# Nanobody variants against a bacterial XRE family transcriptional regulator

Target, a bacterial XRE family transcriptional regulator: MRMHNPPHPGEVLKSLCLEPLGLSVTEAAEALGVSRKTLSSILNGRAGISPEMAIRLSMAFGTSAESWLNQQSMFDLWQAERRGPKPRVRRFKPTHREPNNGLEPTH

Starting nanobody binder, numbered sequentially: EVQLVESGGGLVQPGGSLRLSCAASGFTFSYSPMSWVRQAPGKGLEWVADIFIHSDKTYYVDSVKGRFTISRDNAKKSLYLQMNSLRAEDTAVYYCARHTLESFLNGEIDHRGQGTLVTVSS

The two are predicted to dock like this:
Amino acid sequence: MRMHNPPHPGEVLKSLCLEPLGLSVTEAAEALGVSRKTLSSILNGRAGISPEMAIRLSMAFGTSAESWLNQQSMFDLWQAERRGPKPRVRRFKPTHREPNNGLEPTH
Amino acid sequence: EVQLVESGGGLVQPGGSLRLSCAASGFTFSYSPMSWVRQAPGKGLEWVADIFIHSDKTYYVDSVKGRFTISRDNAKKSLYLQMNSLRAEDTAVYYCARHTLESFLNGEIDHRGQGTLVTVSS
Repeated sequence: MRMHNPPHPGEVLKSLCLEPLGLSVTEAAEALGVSRKTLSSILNGRAGISPEMAIRLSMAFGTSAESWLNQQSMFDLWQAERRGPKPRVRRFKPTHREPNNGLEPTH
Repeated sequence: EVQLVESGGGLVQPGGSLRLSCAASGFTFSYSPMSWVRQAPGKGLEWVADIFIHSDKTYYVDSVKGRFTISRDNAKKSLYLQMNSLRAEDTAVYYCARHTLESFLNGEIDHRGQGTLVTVSS
């Protein structure tokens, strides 16, 4: 079960990785093999987690790369659902009936 | 060993208030994101609120936003849930839950306590 309004992955990285380890942005960027500017933009929520960055983070912090990408996707979906009027979308009907679950009216 | 002990539940009338507490031990509390989750009778677990290691980073399910406030005291290794304007649908067992980095990223709970019952009824 995932929370509503998930934090940006940069917030997770700052609060759960850098701060507990006492790492500066400069130290973390060097360890990750990226520029300080690249890392800072992620930490401030201006940029998302790329697959390449997810791999670097998984190596540095012992997670899966997939977990970081999932966090990015959940954040993006939440933001998209919050923005503006919902599009009008028609649902297509199935081409054949769903099986009965065995739930039938009883007398 | 990780221990989480909830308290403060009870019977309350609609519109009333309760404050839940959770005493934590056996881990570095100040490095752990924490949550309150609840289970209504006959239903599954529902996420209620999260708090990161800093008290200014909090998140709530829409049904409780504006009514519930999660807080933490890292010096006392304690987590709190202030519940105001309680409704019948808030009736549930409330659990204090801990996250690690991995469990947080995977949307999972690392540990939870035994819970405290909140009943909102006339």

All structures and outcomes here are computed predictions, with no experimental measurement behind them.

## 1. Y31K

Problem: In the binder's CDR1, Tyr31 rests against target Pro20. Tag the Y31K variant as better, worse or a tie relative to the parent sequence, the best design so far.

Solution: A predicted tie, so Tyr31 stays. Lysine finds no steady partner, while binder Glu102 and Asn106 gain hydrogen bonds. The Pro20 contact seems dispensable.

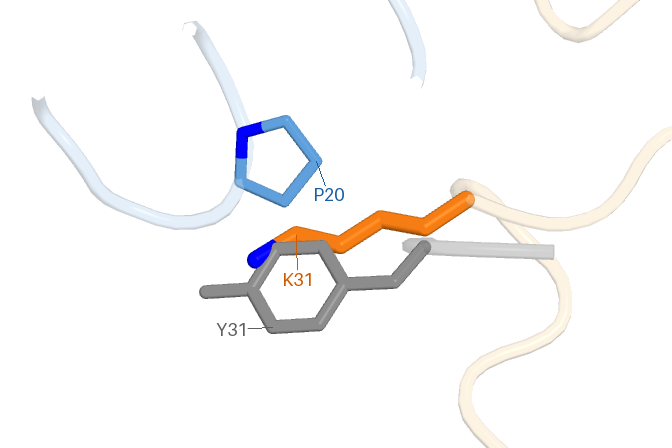
Y31K beside target Pro20, with the old side chain gray, the new one orange and target residues blue. Only one of the repeated predictions is pictured each time, with dashes for its possible hydrogen bonds; only those that persist from model to model count as bonds in the text.

## 2. F104I

Problem: Phe104 in CDR3 contacts target Met3, Pro7, Val12 and Leu16. Does the F104I variant retain less predicted affinity than the parent sequence?

Solution: Yes, it is predicted to retain less. Isoleucine only grazes target Leu16 and Gln71, suggesting that this hydrophobic patch needs a broad ring.

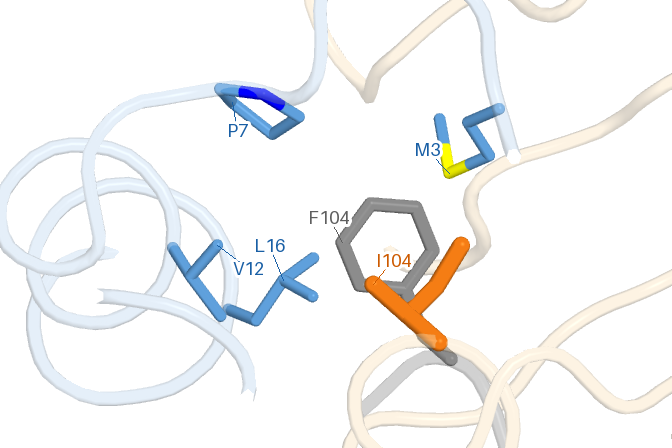
F104I with target Met3, Pro7, Val12 and Leu16.

## 3. L101Y

Problem: Leu101 in CDR3 nestles among target Leu16, Cys17, Thr63 and Trp68. Should we expect L101Y to bind worse?

Solution: Yes, far worse in the prediction. No reliable binding arrangement emerges. Tyrosine is probably too bulky for this largely nonpolar site.

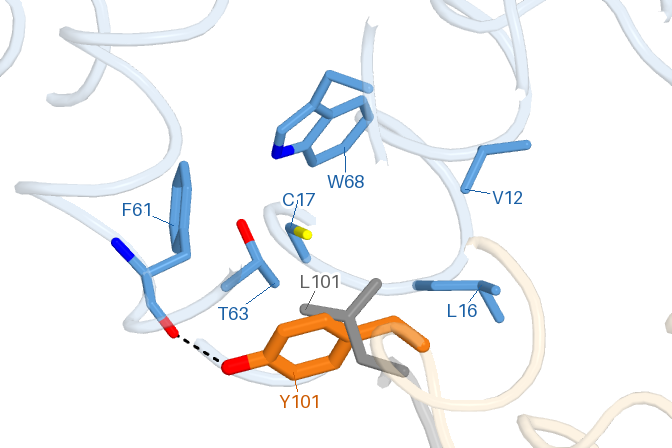
L101Y with target Leu16, Cys17, Thr63 and Trp68.

## 4. I53Y

Problem: Ile53 in CDR2 touches target Ser15 and Pro20. Will I53Y let the modelled binder engage more strongly?

Solution: No, about as strongly in the model, so Ile53 stays. Tyrosine keeps both contacts and adds a hydrogen bond to target Glu19, which may merely replace one to water.

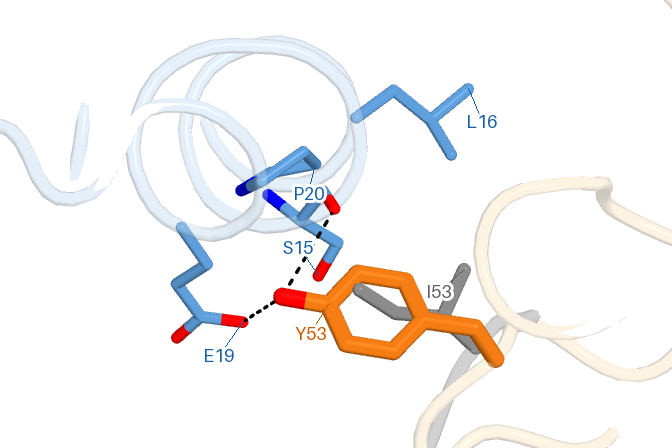
I53Y with target Ser15, Glu19 and Pro20.

## 5. L105Y

Problem: Leu105 in CDR3 lies against target Thr63, Ser67, Trp68 and Gln71. Tag L105Y as better, worse or a tie.

Solution: Predicted to be far worse. The variant cannot be placed on the target with confidence, plausibly because the ring overfills leucine's space.

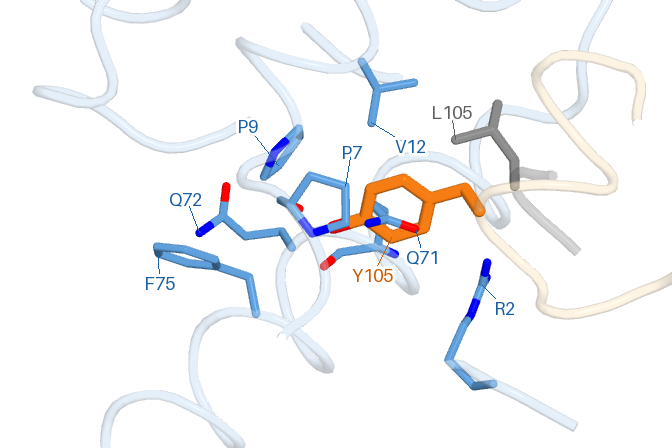
L105Y laid onto the parent's pose, with target Pro7, Val12, Gln71 and Phe75.

## 6. P33S

Problem: Pro33 in CDR1 meets target Leu16. Does P33S retain less predicted affinity?

Solution: Yes, its computed affinity is lower. Serine makes no lasting contact, and the binder shifts, bringing its Leu45 and Glu46 against target His4. Proline may supply both loop rigidity and a nonpolar surface.

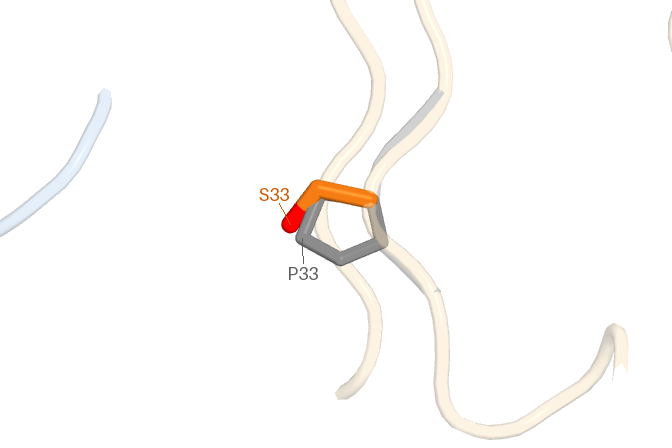
P33S, with the parent binder laid onto the variant's pose.

## 7. F52L

Problem: Phe52 in CDR2 leans on target Pro7. In choosing designs to keep, should we expect F52L to bind worse?

Solution: No, it is expected to bind better and becomes the parent sequence. Leucine only brushes target Glu11, Ser15 and Leu16, while binder Glu102 and Asn106 gain hydrogen bonds to target Ser64 and Asn70, respectively. Those bonds also appear in both earlier ties, so they cannot be the whole explanation. A smaller side chain may simply fit more easily.

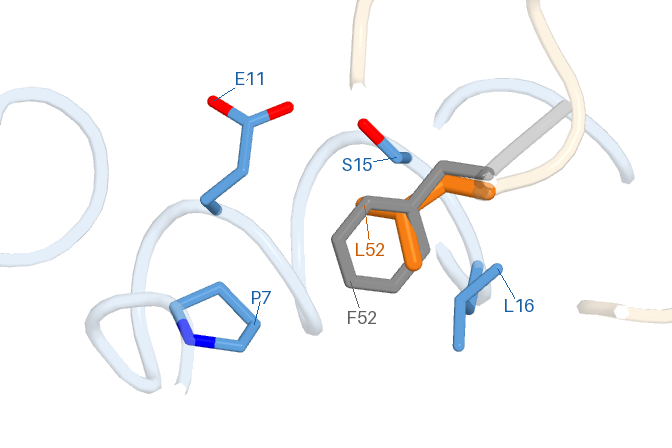
F52L with target Pro7, Glu11, Ser15 and Leu16.

## 8. Y31Q

Problem: Binder Tyr31 still touches target Pro20. Will Y31Q strengthen predicted binding?

Solution: Yes, predicted binding is stronger, and the mutation is carried forward. Glutamine has no steady partner, but binder Val37 and Leu45 now reach target Met1, and binder Ile53 reaches target Leu16. The benefit may be indirect.

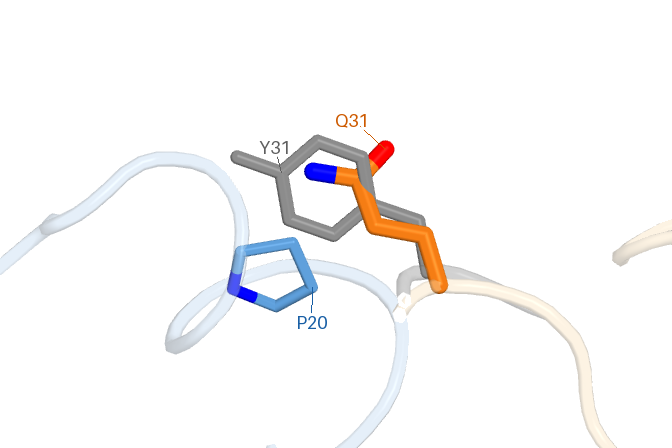
Y31Q beside target Pro20.

## 9. L101T

Problem: Binder Leu101 now contacts target Leu16, Cys17 and Thr63. Is L101T better, worse or a tie?

Solution: Worse, by prediction. Threonine keeps only the Leu16 contact. It seems too short and polar for a site where tyrosine seems too large.

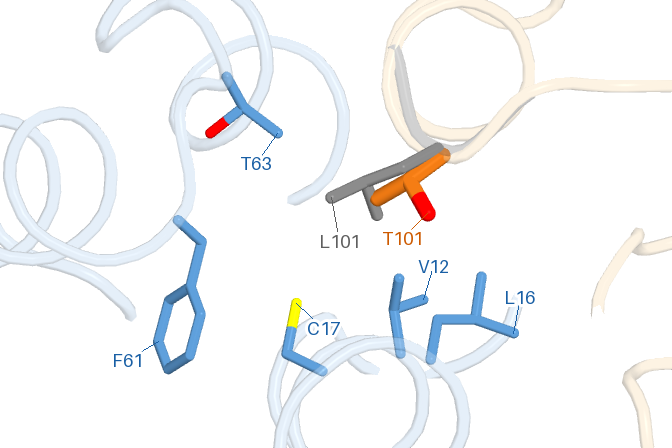
L101T with target Leu16, Cys17 and Thr63.

## 10. F104Y

Problem: Binder Phe104 covers target Met3, Pro7 and Val12. Does F104Y retain less computed affinity?

Solution: No, it is predicted to retain about the same, and Phe104 stays. Tyrosine covers the same residues, so the ring appears to matter and the hydroxyl to add little.

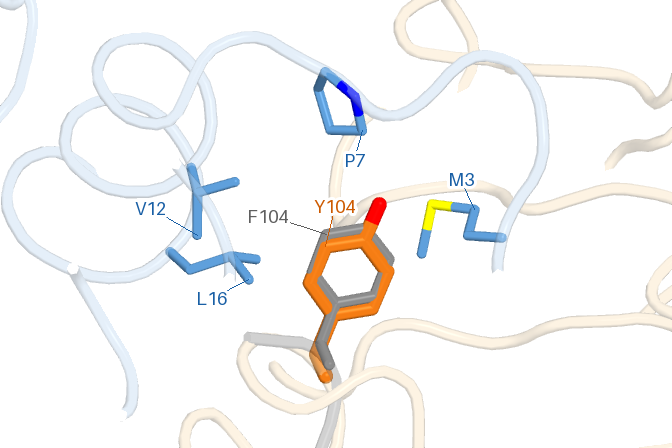
F104Y with target Met3, Pro7 and Val12.

## 11. L105I

Problem: Binder Leu105 touches target Val12, Ser67, Trp68 and Gln71, with a backbone hydrogen bond to Gln71. Should we expect L105I to bind worse?

Solution: Yes, predicted binding is far worse. Isoleucine keeps the backbone bond but trades packing against Val12 and Gln71 for target Thr63. The two side chains are isomers, which points to shape: isoleucine branches nearer the backbone.

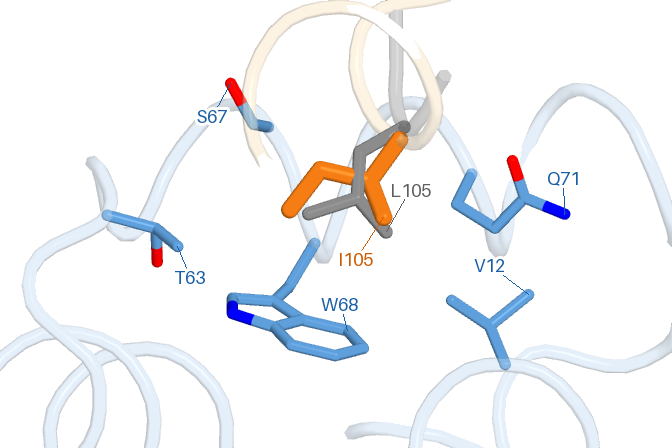
L105I with target Val12, Thr63, Ser67, Trp68 and Gln71.

## 12. G107Y

Problem: Gly107 in CDR3 skims target Met1, Met3 and Met74. Will G107Y let the modelled binder engage more strongly?

Solution: No, less strongly in the model. Tyrosine reaches target Pro6, Gln71 and Met74 and hydrogen-bonds to Gln71, but binder Leu105 loses target Val12. Glycine may allow a loop shape that the ring disturbs.

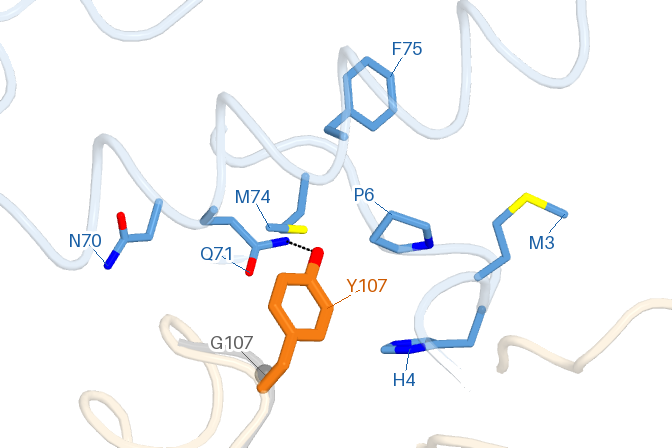
G107Y with target Met3, Pro6, Gln71 and Met74.

## 13. S55N

Problem: Ser55 in CDR2 has no stable contact with the target. Tag S55N as better, worse or a tie.

Solution: Better, by prediction, and it joins the parent sequence. Asparagine also lacks a steady partner, while nearby binder Ile53 exchanges target Leu16 and Pro20 for Glu19. These contacts do not explain the gain.

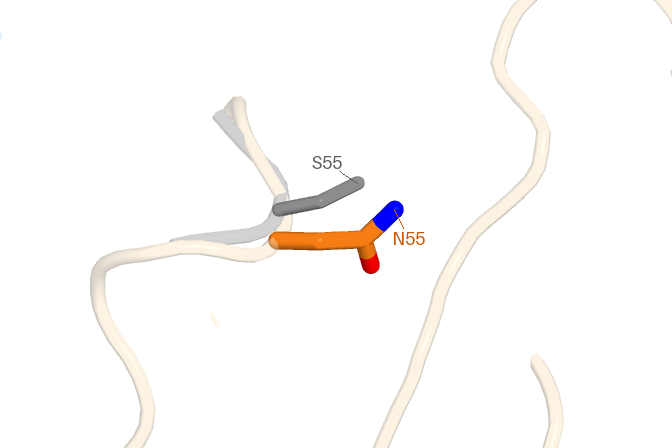
S55N, with no target residue near enough to draw.

## 14. L52F

Problem: Binder Leu52 rests on target Ser15. Does restoring phenylalanine with L52F leave less predicted affinity?

Solution: Yes, computed affinity falls. The ring touches target Pro7, Glu11, Val12, Ser15 and Leu16, yet leucine again comes out ahead. The extra contacts may reflect crowding.

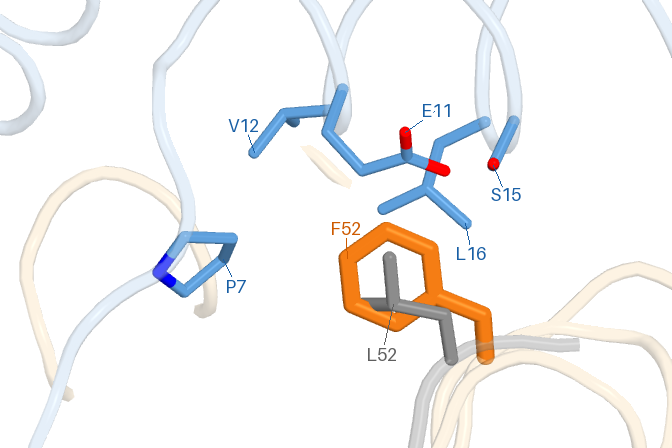
L52F with target Pro7, Glu11, Val12, Ser15 and Leu16.

## 15. E102H

Problem: Glu102 in CDR3 touches target Thr63 and hydrogen-bonds to Ser67 and to Ser64, including its backbone. Should we expect E102H to bind worse?

Solution: Yes, it is expected to bind worse. Histidine keeps Thr63 but replaces the serine bonds with one to the backbone of target Gly62. A carboxylate probably suits this cluster of hydrogen-bond donors better.

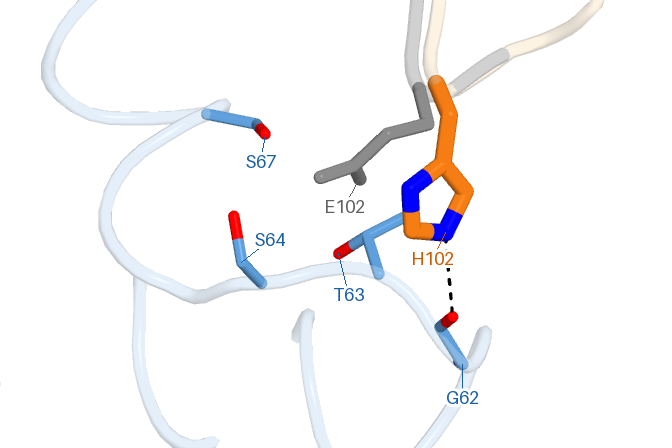
E102H with target Gly62, Thr63, Ser64 and Ser67.

## 16. L105V

Problem: Binder Leu105 now sits against target Ser67, Trp68 and Gln71. Will L105V strengthen predicted binding?

Solution: No, predicted binding is far weaker. Valine bonds to Gln71 backbone to backbone but stops packing against it, and binder Asn106 loses its hydrogen bond to Ser67. As with isoleucine, branching near the backbone seems to fit poorly.

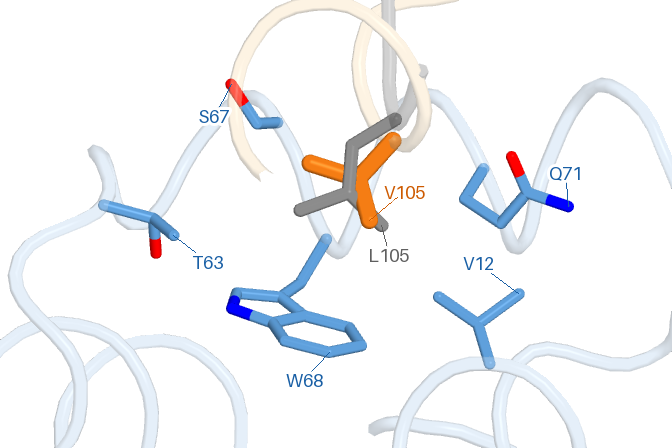
L105V with target Ser67, Trp68 and Gln71.

## 17. L105Q

Problem: L105Q puts a polar side chain where binder Leu105 meets target Ser67, Trp68 and Gln71. Is it better, worse or a tie?

Solution: Predicted to be worse. Glutamine keeps those contacts and adds a backbone bond to Gln71, but binder Leu101 loses target Cys17. Its reach may explain why it costs less than valine or isoleucine, while its amide probably suits this site less than leucine's nonpolar tip.

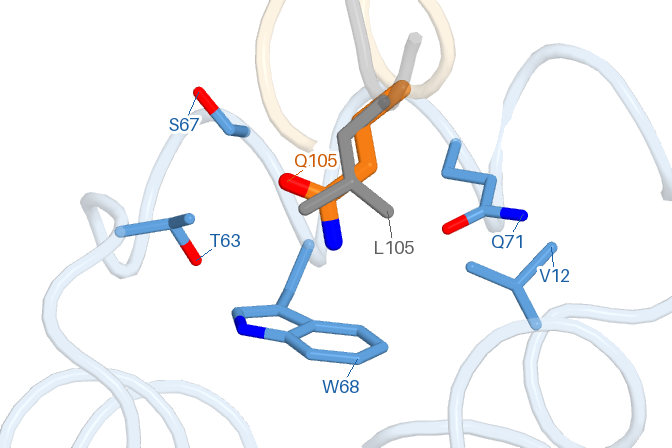
L105Q with target Ser67, Trp68 and Gln71.

## 18. Q31K

Problem: Binder Gln31 only grazes target Pro20. Does Q31K retain less predicted affinity?

Solution: No, computed affinity is about the same, so Gln31 stays. Lysine settles against Pro20, again suggesting that this contact counts for little.

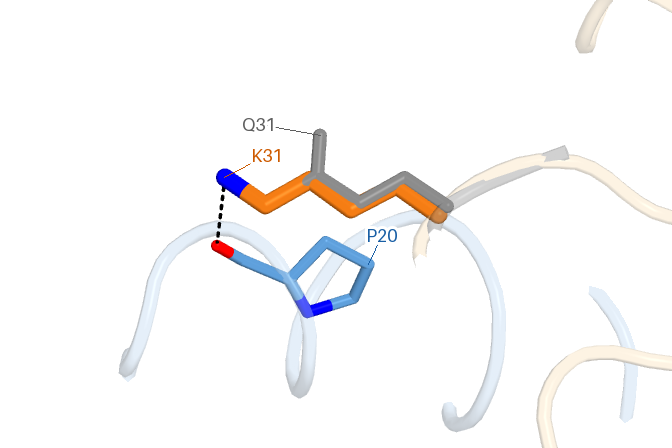
Q31K beside target Pro20.

## 19. P33G

Problem: Binder Pro33 still lies against target Leu16. Should we expect P33G to bind worse than the parent sequence?

Solution: Yes, far worse in the prediction. Glycine hardly reaches Leu16. Like serine, it removes proline's nonpolar ring, and it probably loosens the loop further.

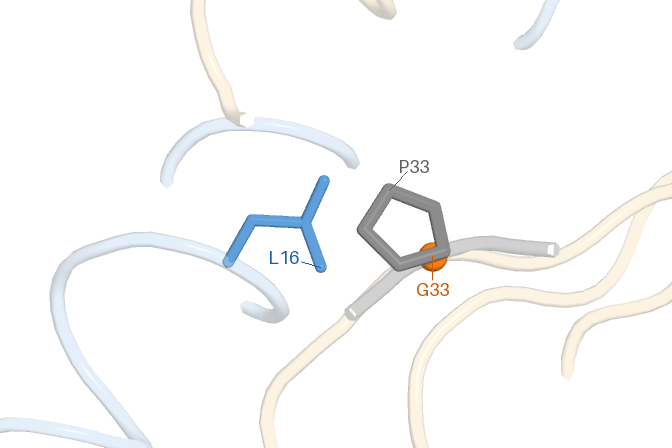
P33G beside target Leu16.

## What the target wants from a binder

The best design, Y31Q+F52L+S55N, has a confidently modelled interface and is predicted to bind far better than the start: EVQLVESGGGLVQPGGSLRLSCAASGFTFSQSPMSWVRQAPGKGLEWVADILIHNDKTYYVDSVKGRFTISRDNAKKSLYLQMNSLRAEDTAVYYCARHTLESFLNGEIDHRGQGTLVTVSS

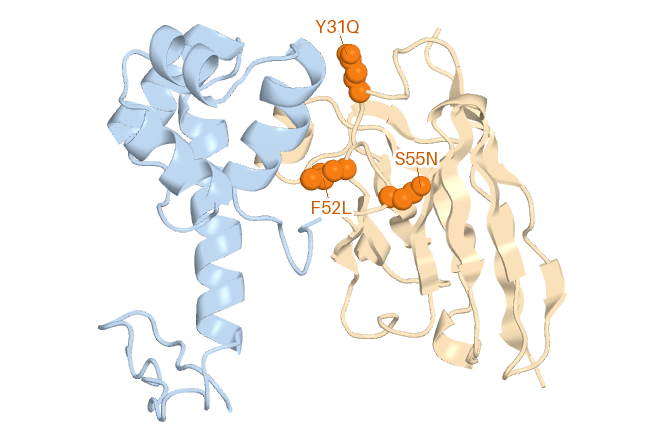
The final complex, with the target pale blue, the binder pale orange and the Y31Q+F52L+S55N side chains as orange spheres.

The predictions favor an interface centred on CDR3. Binder Leu101 fits against target Leu16, Cys17 and Thr63, and binder Leu105 against target Ser67, Trp68 and Gln71. Position 104 calls for an aromatic ring, phenylalanine or tyrosine, over target Met3, Pro7 and Val12. Binder Glu102 adds hydrogen bonds to target Ser64 and Ser67.

Outside CDR3, the predictions favor binder Pro33 against target Leu16, and leucine over phenylalanine at 52. Binder Gln31 and Asn55 help with little or no direct contact, and lysine does about as well at 31.

The mutations to avoid, by these predictions, are tyrosine at 101, 105 or 107, side chains branched near the backbone at 101, 104 or 105, glutamine at 105, histidine at 102, and serine or glycine at 33.